User: A phenylalanine on a helix, flanked by leucine and valine, marks this site on a lipocalin/cytosolic fatty-acid binding domain-containing protein from Diphyllobothriidae. The binder is a nanobody, numbered sequentially along its chain.

Target: MDKFIGTWKLENNENFVDYLNRLGAPALVSKFVNRQPVKVYIRQEGDEYIIESVTAAIKITTNFKLDETFEEPIMGESTAKNKSLIRLENGVLHYRQRGKKPREKKEQESNSTWSVDGDRLNVVS

Starting nanobody: EVQLVESGGGVVQPGGSLRLSCVASRITYGLQSMAWYRQTPGNQRDWLATILLDGSTFYADSVKGRFTVSRDNAKNTVYLQMNSLRPEDTALYYCRDLLTVYWGQGTLVTVSS

Co-folded model of the target and the binder:
């Protein structure tokens, strides 16, 4: 985890822009948000880790312990939550999010890998 | 459970003003970016205005210069100040943050001559 601690700037905002477009956000707003970097702050407090993702439009904070499932809100839902898990394997974070939106028939699963390459934080879905 | 509640609607004469409120109850991430919409019967909801987390504001052309969106983070509230109201502004008005897909009941604005 020590390699991940710090402040990171991500240039890829396309997933959130796609989300705004599906919600009917006007192109003016989506384009403005797309031009803004995503800032990611990763810190440790005791045996917990905190990932804070910040854009012009949203701020999301995730508190977790490695190898322990935790609940977090599903993007776009006020009550439904993911059951999520973050594991560190061979210097790579594996971030699994599982949840069911109330209007959907099946549980959805998202997986991403987080890695450090020099001064860059890479997030691949 | 996060809930957004619209209020402040009513009946007003053309040229009048109203201030709508959108109050967020119990929010996990603090008050986020918020948008106002309106809907007339038989039509989809039209976007009116957005206020972002960083305070940036955006308006639809139909309301620019007449409507102003603002926020009070201490009260978890977003406002829509509507001035120079016209009969075509008659609609059910909704707010929504960017982290929810649900719509509230809205607040009715009626502009009648």
């Amino acid at each position: 985890m020590d390699k991940f601690i710090g402040t990171w700037k991500l240039e890829n905002n396309e997933n959130f822009v796609d989300y705004l477009n599906r919600l009917g956000a006007p192109a003016l707003v989506s384009k403005f948000v797309n031009r803004q970097p995503v800032k990611v702050y990763i810190r440790q407090e005791g045996d917990e880790y905190i990932i804070e993702s910040v854009t012009a439009a949203i701020k999301i904070t995730t508190n977790f312990k490695l190898d322990e499932t935790f609940e977090e809100p599903i993007m776009g839902e006020s009550t439904a939550k993911n059951k999520s898990l973050i594991r560190l394997e061979n210097g790579v974070l594996h971030y699994r999010q599982r949840g069911k939106k109330p209007r959907e028939k099946k549980e959805q699963e998202s997986n991403s890998t987080w890695s450090v390459d020099g001064d860059r934080l890479n997030v691949v879905s | 459970e996060v809930q957004l509640v619209e209020s402040g609607g009513g009946v007003v004469q053309p040229g009048g003003s109203l201030r709508l409120s959108c109050v967020a109850s119990r929010i996990t991430y603090g008050l986020q970016s918020m948008a106002w919409y309106r809907q007339t019967p038989g039509n989809q909801r039209d976007w009116l205005a957005t206020i972002l987390l960083d305070g940036s504001t955006f308006y639809a052309d139909s309301v620019k210069g007449r409507f102003t969106v603002s926020r009070d983070n201490a009260k978890n509230t977003v406002y829509l100040q509507m001035n120079s109201l016209r009969p075509e502004d008659t609609a059910l008005y909704y707010c929504r943050d960017l982290l929810t897909v649900y719509w509230g009941q809205g607040t009715l604005v009626t502009v009648s001559s």

How are mutations judged?

Expert: Each design is compared with the reference, the best design so far, from which it is made. All structures and outcomes come from prediction, with nothing measured in the laboratory.

User: In CDR3, V101 touches target L23 and G76, with a backbone hydrogen bond to the latter. What does V101T do?

Expert: It ranks about the same, so valine stays. Threonine packs against target G76 and bonds to its backbone but loses L23, apparently an even trade.

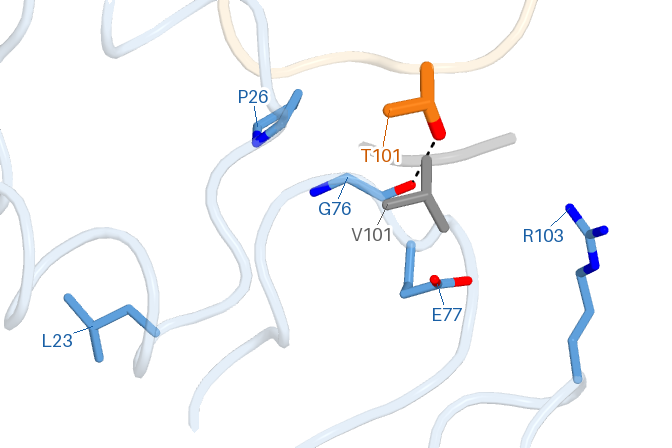
V101T near target L23 and G76, with the old side chain gray, the new one orange and target residues blue. Only one of the repeated predictions is pictured each time, with dashes for its possible hydrogen bonds; only those that persist from model to model count as bonds in the text.

User: Y29 in CDR1 rests against target I60 and P73. What about Y29W?

Expert: It is predicted to strengthen binding and becomes the reference. Tryptophan keeps both contacts and adds packing and a hydrogen bond at target T61, although binder D54 loses target A56. The larger ring probably covers this mostly nonpolar patch more fully.

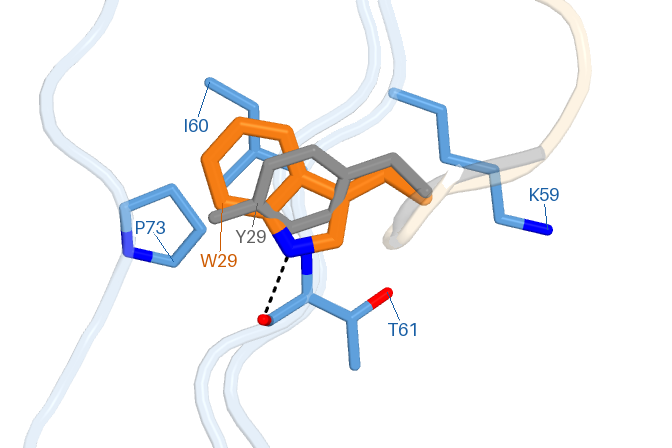
Y29W beside target I60, T61 and P73.

User: In CDR2, L52 touches target F32, A56 and A57. In CDR3, R96 grazes target L23, while L98 meets target L20 and Y19. How does L52E/R96F/L98I fare?

Expert: It ranks lower and is dropped. E52 keeps only target A56, F96 has no lasting partner, and I98 hardly reaches target L20. A charge beside nonpolar residues may be costly, but the three effects cannot be separated.

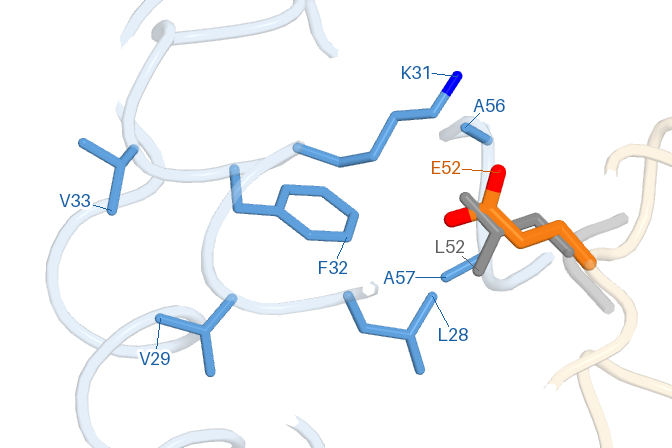
L52E near target F32, A56 and A57.

User: And L53F/T100S/V101P? In CDR2, L53 lies along target A57, I58 and K59 and bonds to the A56 backbone. In CDR3, T100 skims target Y19, L23 and G76, and V101 touches G76.

Expert: This design comes out ahead in the prediction, and all three mutations carry forward. F53 keeps the leucine's contacts, S100 hydrogen-bonds to the target G76 backbone, and P101 makes only glancing contact. Binder E1 and V2 gain bonds to target S78, while W29 loses target T61. Serine's bond or a loop stiffened by proline may help, though neither is tested alone.

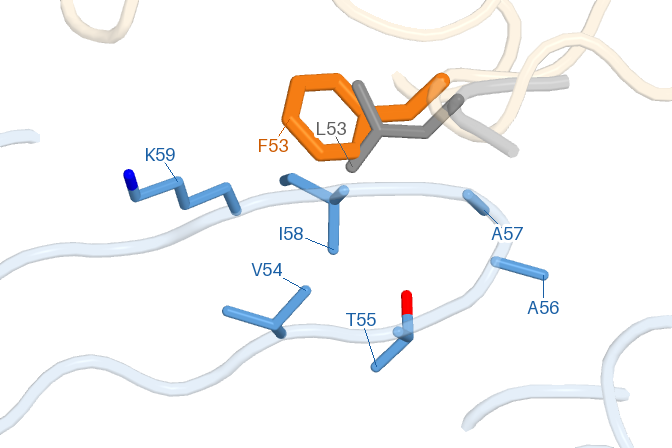
L53F alongside target A56, A57, I58 and K59.

User: R26 in CDR1 brushes target S78, S100 bonds to target G76, and P101 grazes target L23, G76 and R103. What follows from R26N/S100V/P101R?

Expert: It is predicted to destabilize the complex greatly. N26 has no stable contact, and V100 loses the serine's bond. R101 packs against target L23 but brings positive charge near target R103. Repulsion and the missing bond could both contribute.

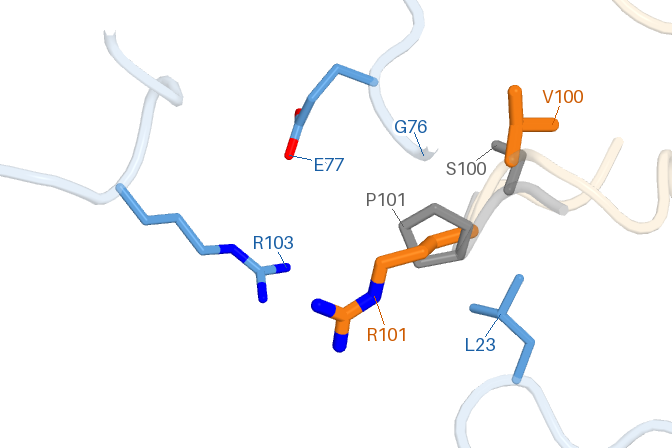
P101R and S100V near target L23, G76 and R103.

User: What about W29S/F58M/S100Y? W29 now covers target I58, P73 and M75, F58 in CDR2 meets target L28, V29 and F32, and S100 bonds to target G76.

Expert: It ranks far lower. M58 keeps the same helix partners, but S29 has no consistent contact, and Y100 lies against target G76 and E77 without the hydrogen bond. Removing the tryptophan's broad surface is one plausible cause.

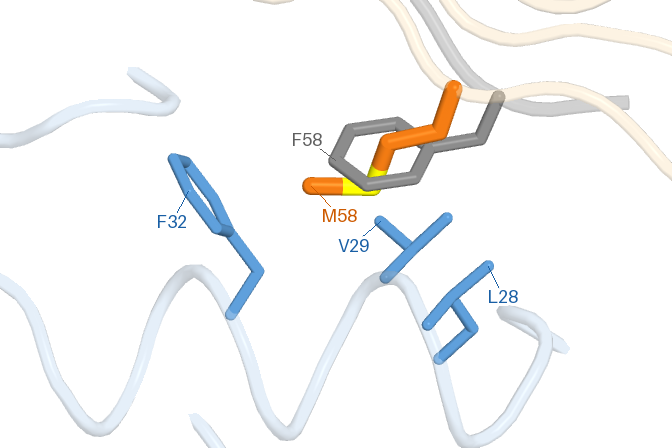
F58M against target L28, V29 and F32.

User: S56 in CDR2 touches target F32, L98 touches target L20, and P101 sits lightly by target L23, G76 and R103. What does S56G/L98F/P101E give?

Expert: It is predicted to bind far more weakly. The nanobody cannot be placed reliably, so there are no contacts to explain why.

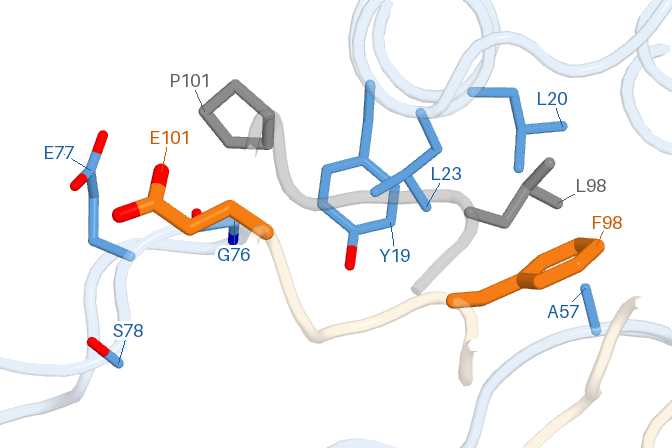
L98F and P101E with target L20, L23, G76 and E77.

User: And L52V/F53Y/S100Y? L52 touches target F32 and A56, F53 follows target A56 through K59, and S100 bonds to target G76.

Expert: It comes out far behind in the prediction, with no dependable binding arrangement. Both designs containing Y100 fare poorly, but each carries other mutations, so tyrosine is only a suspect.

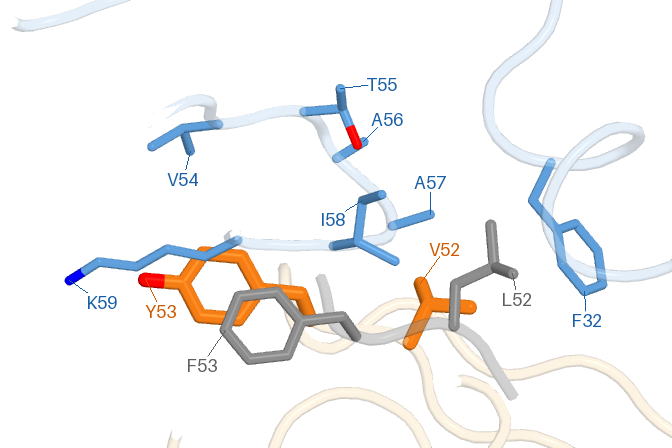
F53Y and L52V with target F32, A56 and K59.

User: R26 brushes target S78, while F53 and its neighbor D54 both make backbone bonds to target A56. How does R26I/F53L/D54N compare?

Expert: It ranks about level, leaving the reference unchanged. I26 packs against target S78, while binder E1 and V2 lose their bonds there. L53 and N54 preserve the earlier contacts, probably because backbone bonds depend little on these side chains.

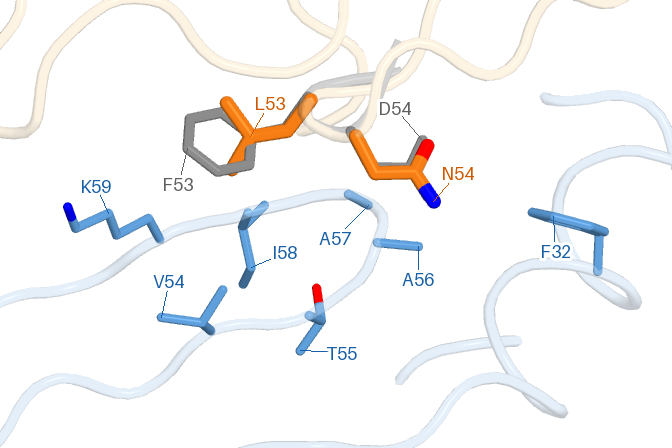
F53L and D54N beside target A56, A57, I58 and K59.

User: L99 in CDR3 nestles among target F16, Y19, I58 and M75. With L52 on target F32 and A56, and P101 in light contact, what does L52Y/L99Y/P101S do?

Expert: It is predicted to weaken binding sharply, and no trustworthy placement emerges. The bulkier, more polar tyrosines may not fit where the leucines sit, though that is conjecture.

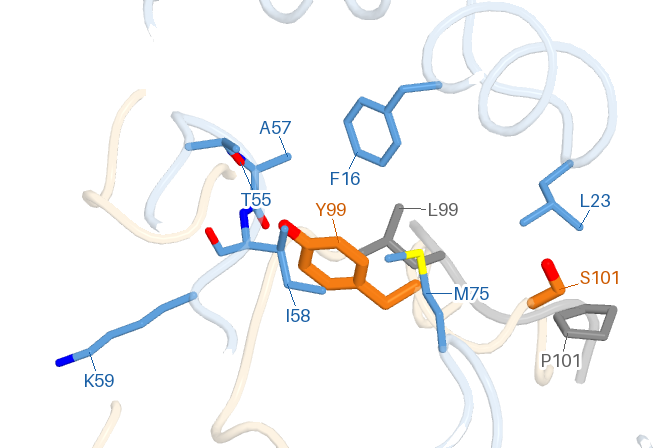
L99Y and P101S laid onto the reference's pose, with target F16, L23, I58 and M75.

User: L98 packs against target L20. What about L98F alone?

Expert: It ranks far lower. F98 touches target L20, V29 and A57 and makes a backbone bond to Y19, so its contacts do not explain the result. Bonds also change at binder E1, V2, W29 and S33, suggesting that the ring may alter how the whole nanobody sits.

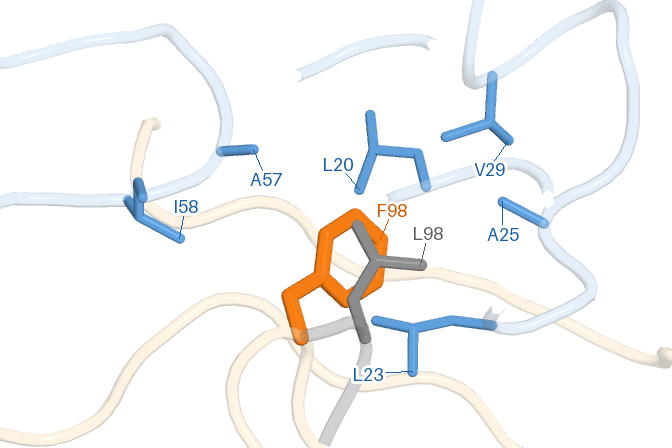
L98F among target L20, V29 and A57.

User: Binder Y102 in CDR3 hydrogen-bonds to target E77 and lies against E77 and R103. What happens with Y102P?

Expert: It is predicted to destabilize the complex severely, leaving the nanobody's position uncertain. Proline lacks the aromatic ring and hydroxyl and also restricts the backbone, any of which might matter.

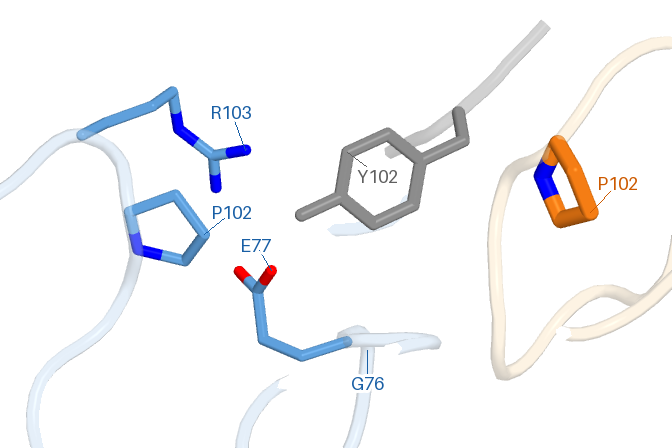
Y102P near target G76, E77 and R103.

User: And L52S, at the leucine touching target F32 and A56?

Expert: It is predicted to bind much more weakly, and no reliable complex forms in the model. This isolates position 52, where serine is probably too small and polar to cover the target's phenylalanine.

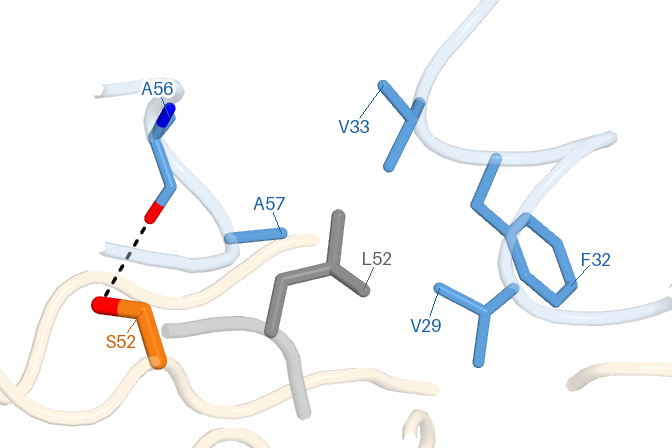
L52S near target F32, A56 and A57.

User: Binder F58 lies on target L28, V29 and F32. What does F58L change?

Expert: Predicted binding is about the same, so phenylalanine stays. Leucine keeps target V29 and F32 but loses L28, while binder W47 and L98 gain contact with target V29. An aromatic ring seems dispensable here.

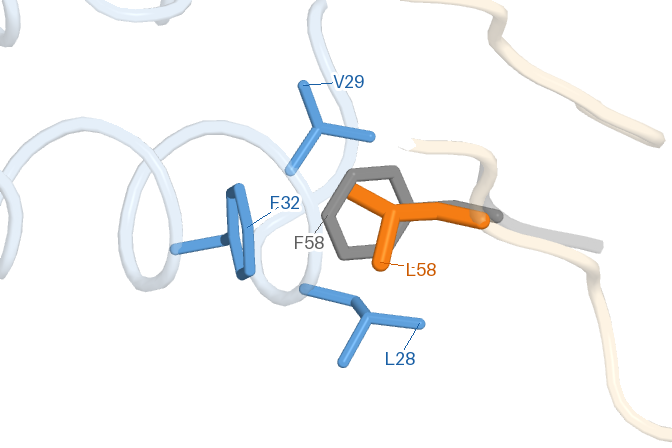
F58L against target L28, V29 and F32.

User: How does L98I fare alone, at the leucine touching target L20?

Expert: It is predicted to bind more tightly and becomes the reference. Isoleucine still touches target L20, and binder E1 no longer sits near the like charge of target E77. The local contacts offer little explanation, though the branched shape may fit better. The earlier setback with L52E/R96F/L98I therefore probably stems from its other mutations.

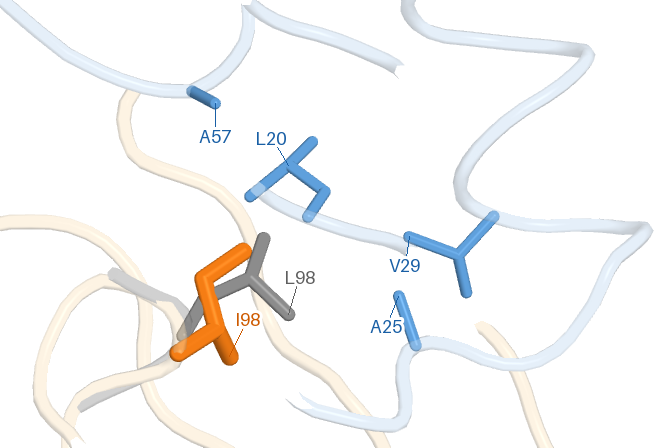
L98I among target L20, V29 and A57.

User: T28 in CDR1 touches target P73 and S78, D54 bonds to target A56, and R96 bonds to the target L23 backbone. What about T28S/D54A/R96Q?

Expert: It comes out far behind in the prediction. A54 keeps its contacts, but S28 loses target S78, Q96 finds no regular partner, and binder L99 loses target F16. Glutamine may be too short to replace the arginine's bond, although its effect is not isolated.

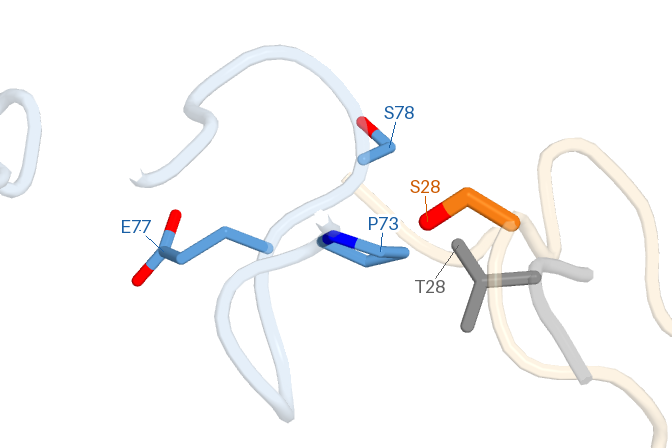
T28S near target P73, E77 and S78.

User: Which design is best overall?

Expert: The one carrying Y29W/L53F/L98I/T100S/V101P, which ranks far higher than the start and has a confidently predicted interface.

Final nanobody: EVQLVESGGGVVQPGGSLRLSCVASRITWGLQSMAWYRQTPGNQRDWLATILFDGSTFYADSVKGRFTVSRDNAKNTVYLQMNSLRPEDTALYYCRDILSPYWGQGTLVTVSS

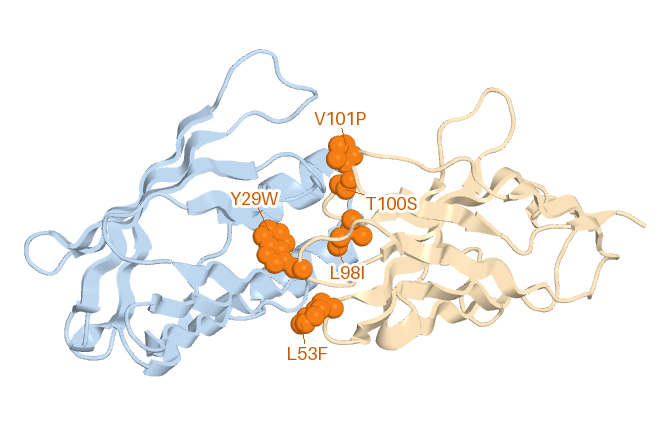
The final complex, with the target pale blue, the binder pale orange and side chains that differ from the start as orange spheres.

User: What does this target want from a binder?

Expert: The predictions favor nonpolar side chains of the proper shape. Single mutations give the clearest support for tryptophan at binder 29, over target I58, I60, P73 and M75; leucine at 52, against target F32; and isoleucine at 98, against target L20. They also favor keeping tyrosine at 102, bonded to target E77. Binder 58 accepts phenylalanine or leucine, and 53 appears to as well.

With less certainty, since these positions change only alongside others, the predictions favor L99 in the hydrophobic cluster around target F16, R96 and S100 bonding to the target backbone at L23 and G76, and proline at 101.

They disfavor serine at binder 52, phenylalanine at 98 and proline at 102. Charges at 52 or 101 and bulkier residues at 100 are also suspect, as they occur only in designs that rank lower. As L98F shows, touching more of the target does not by itself improve predicted binding.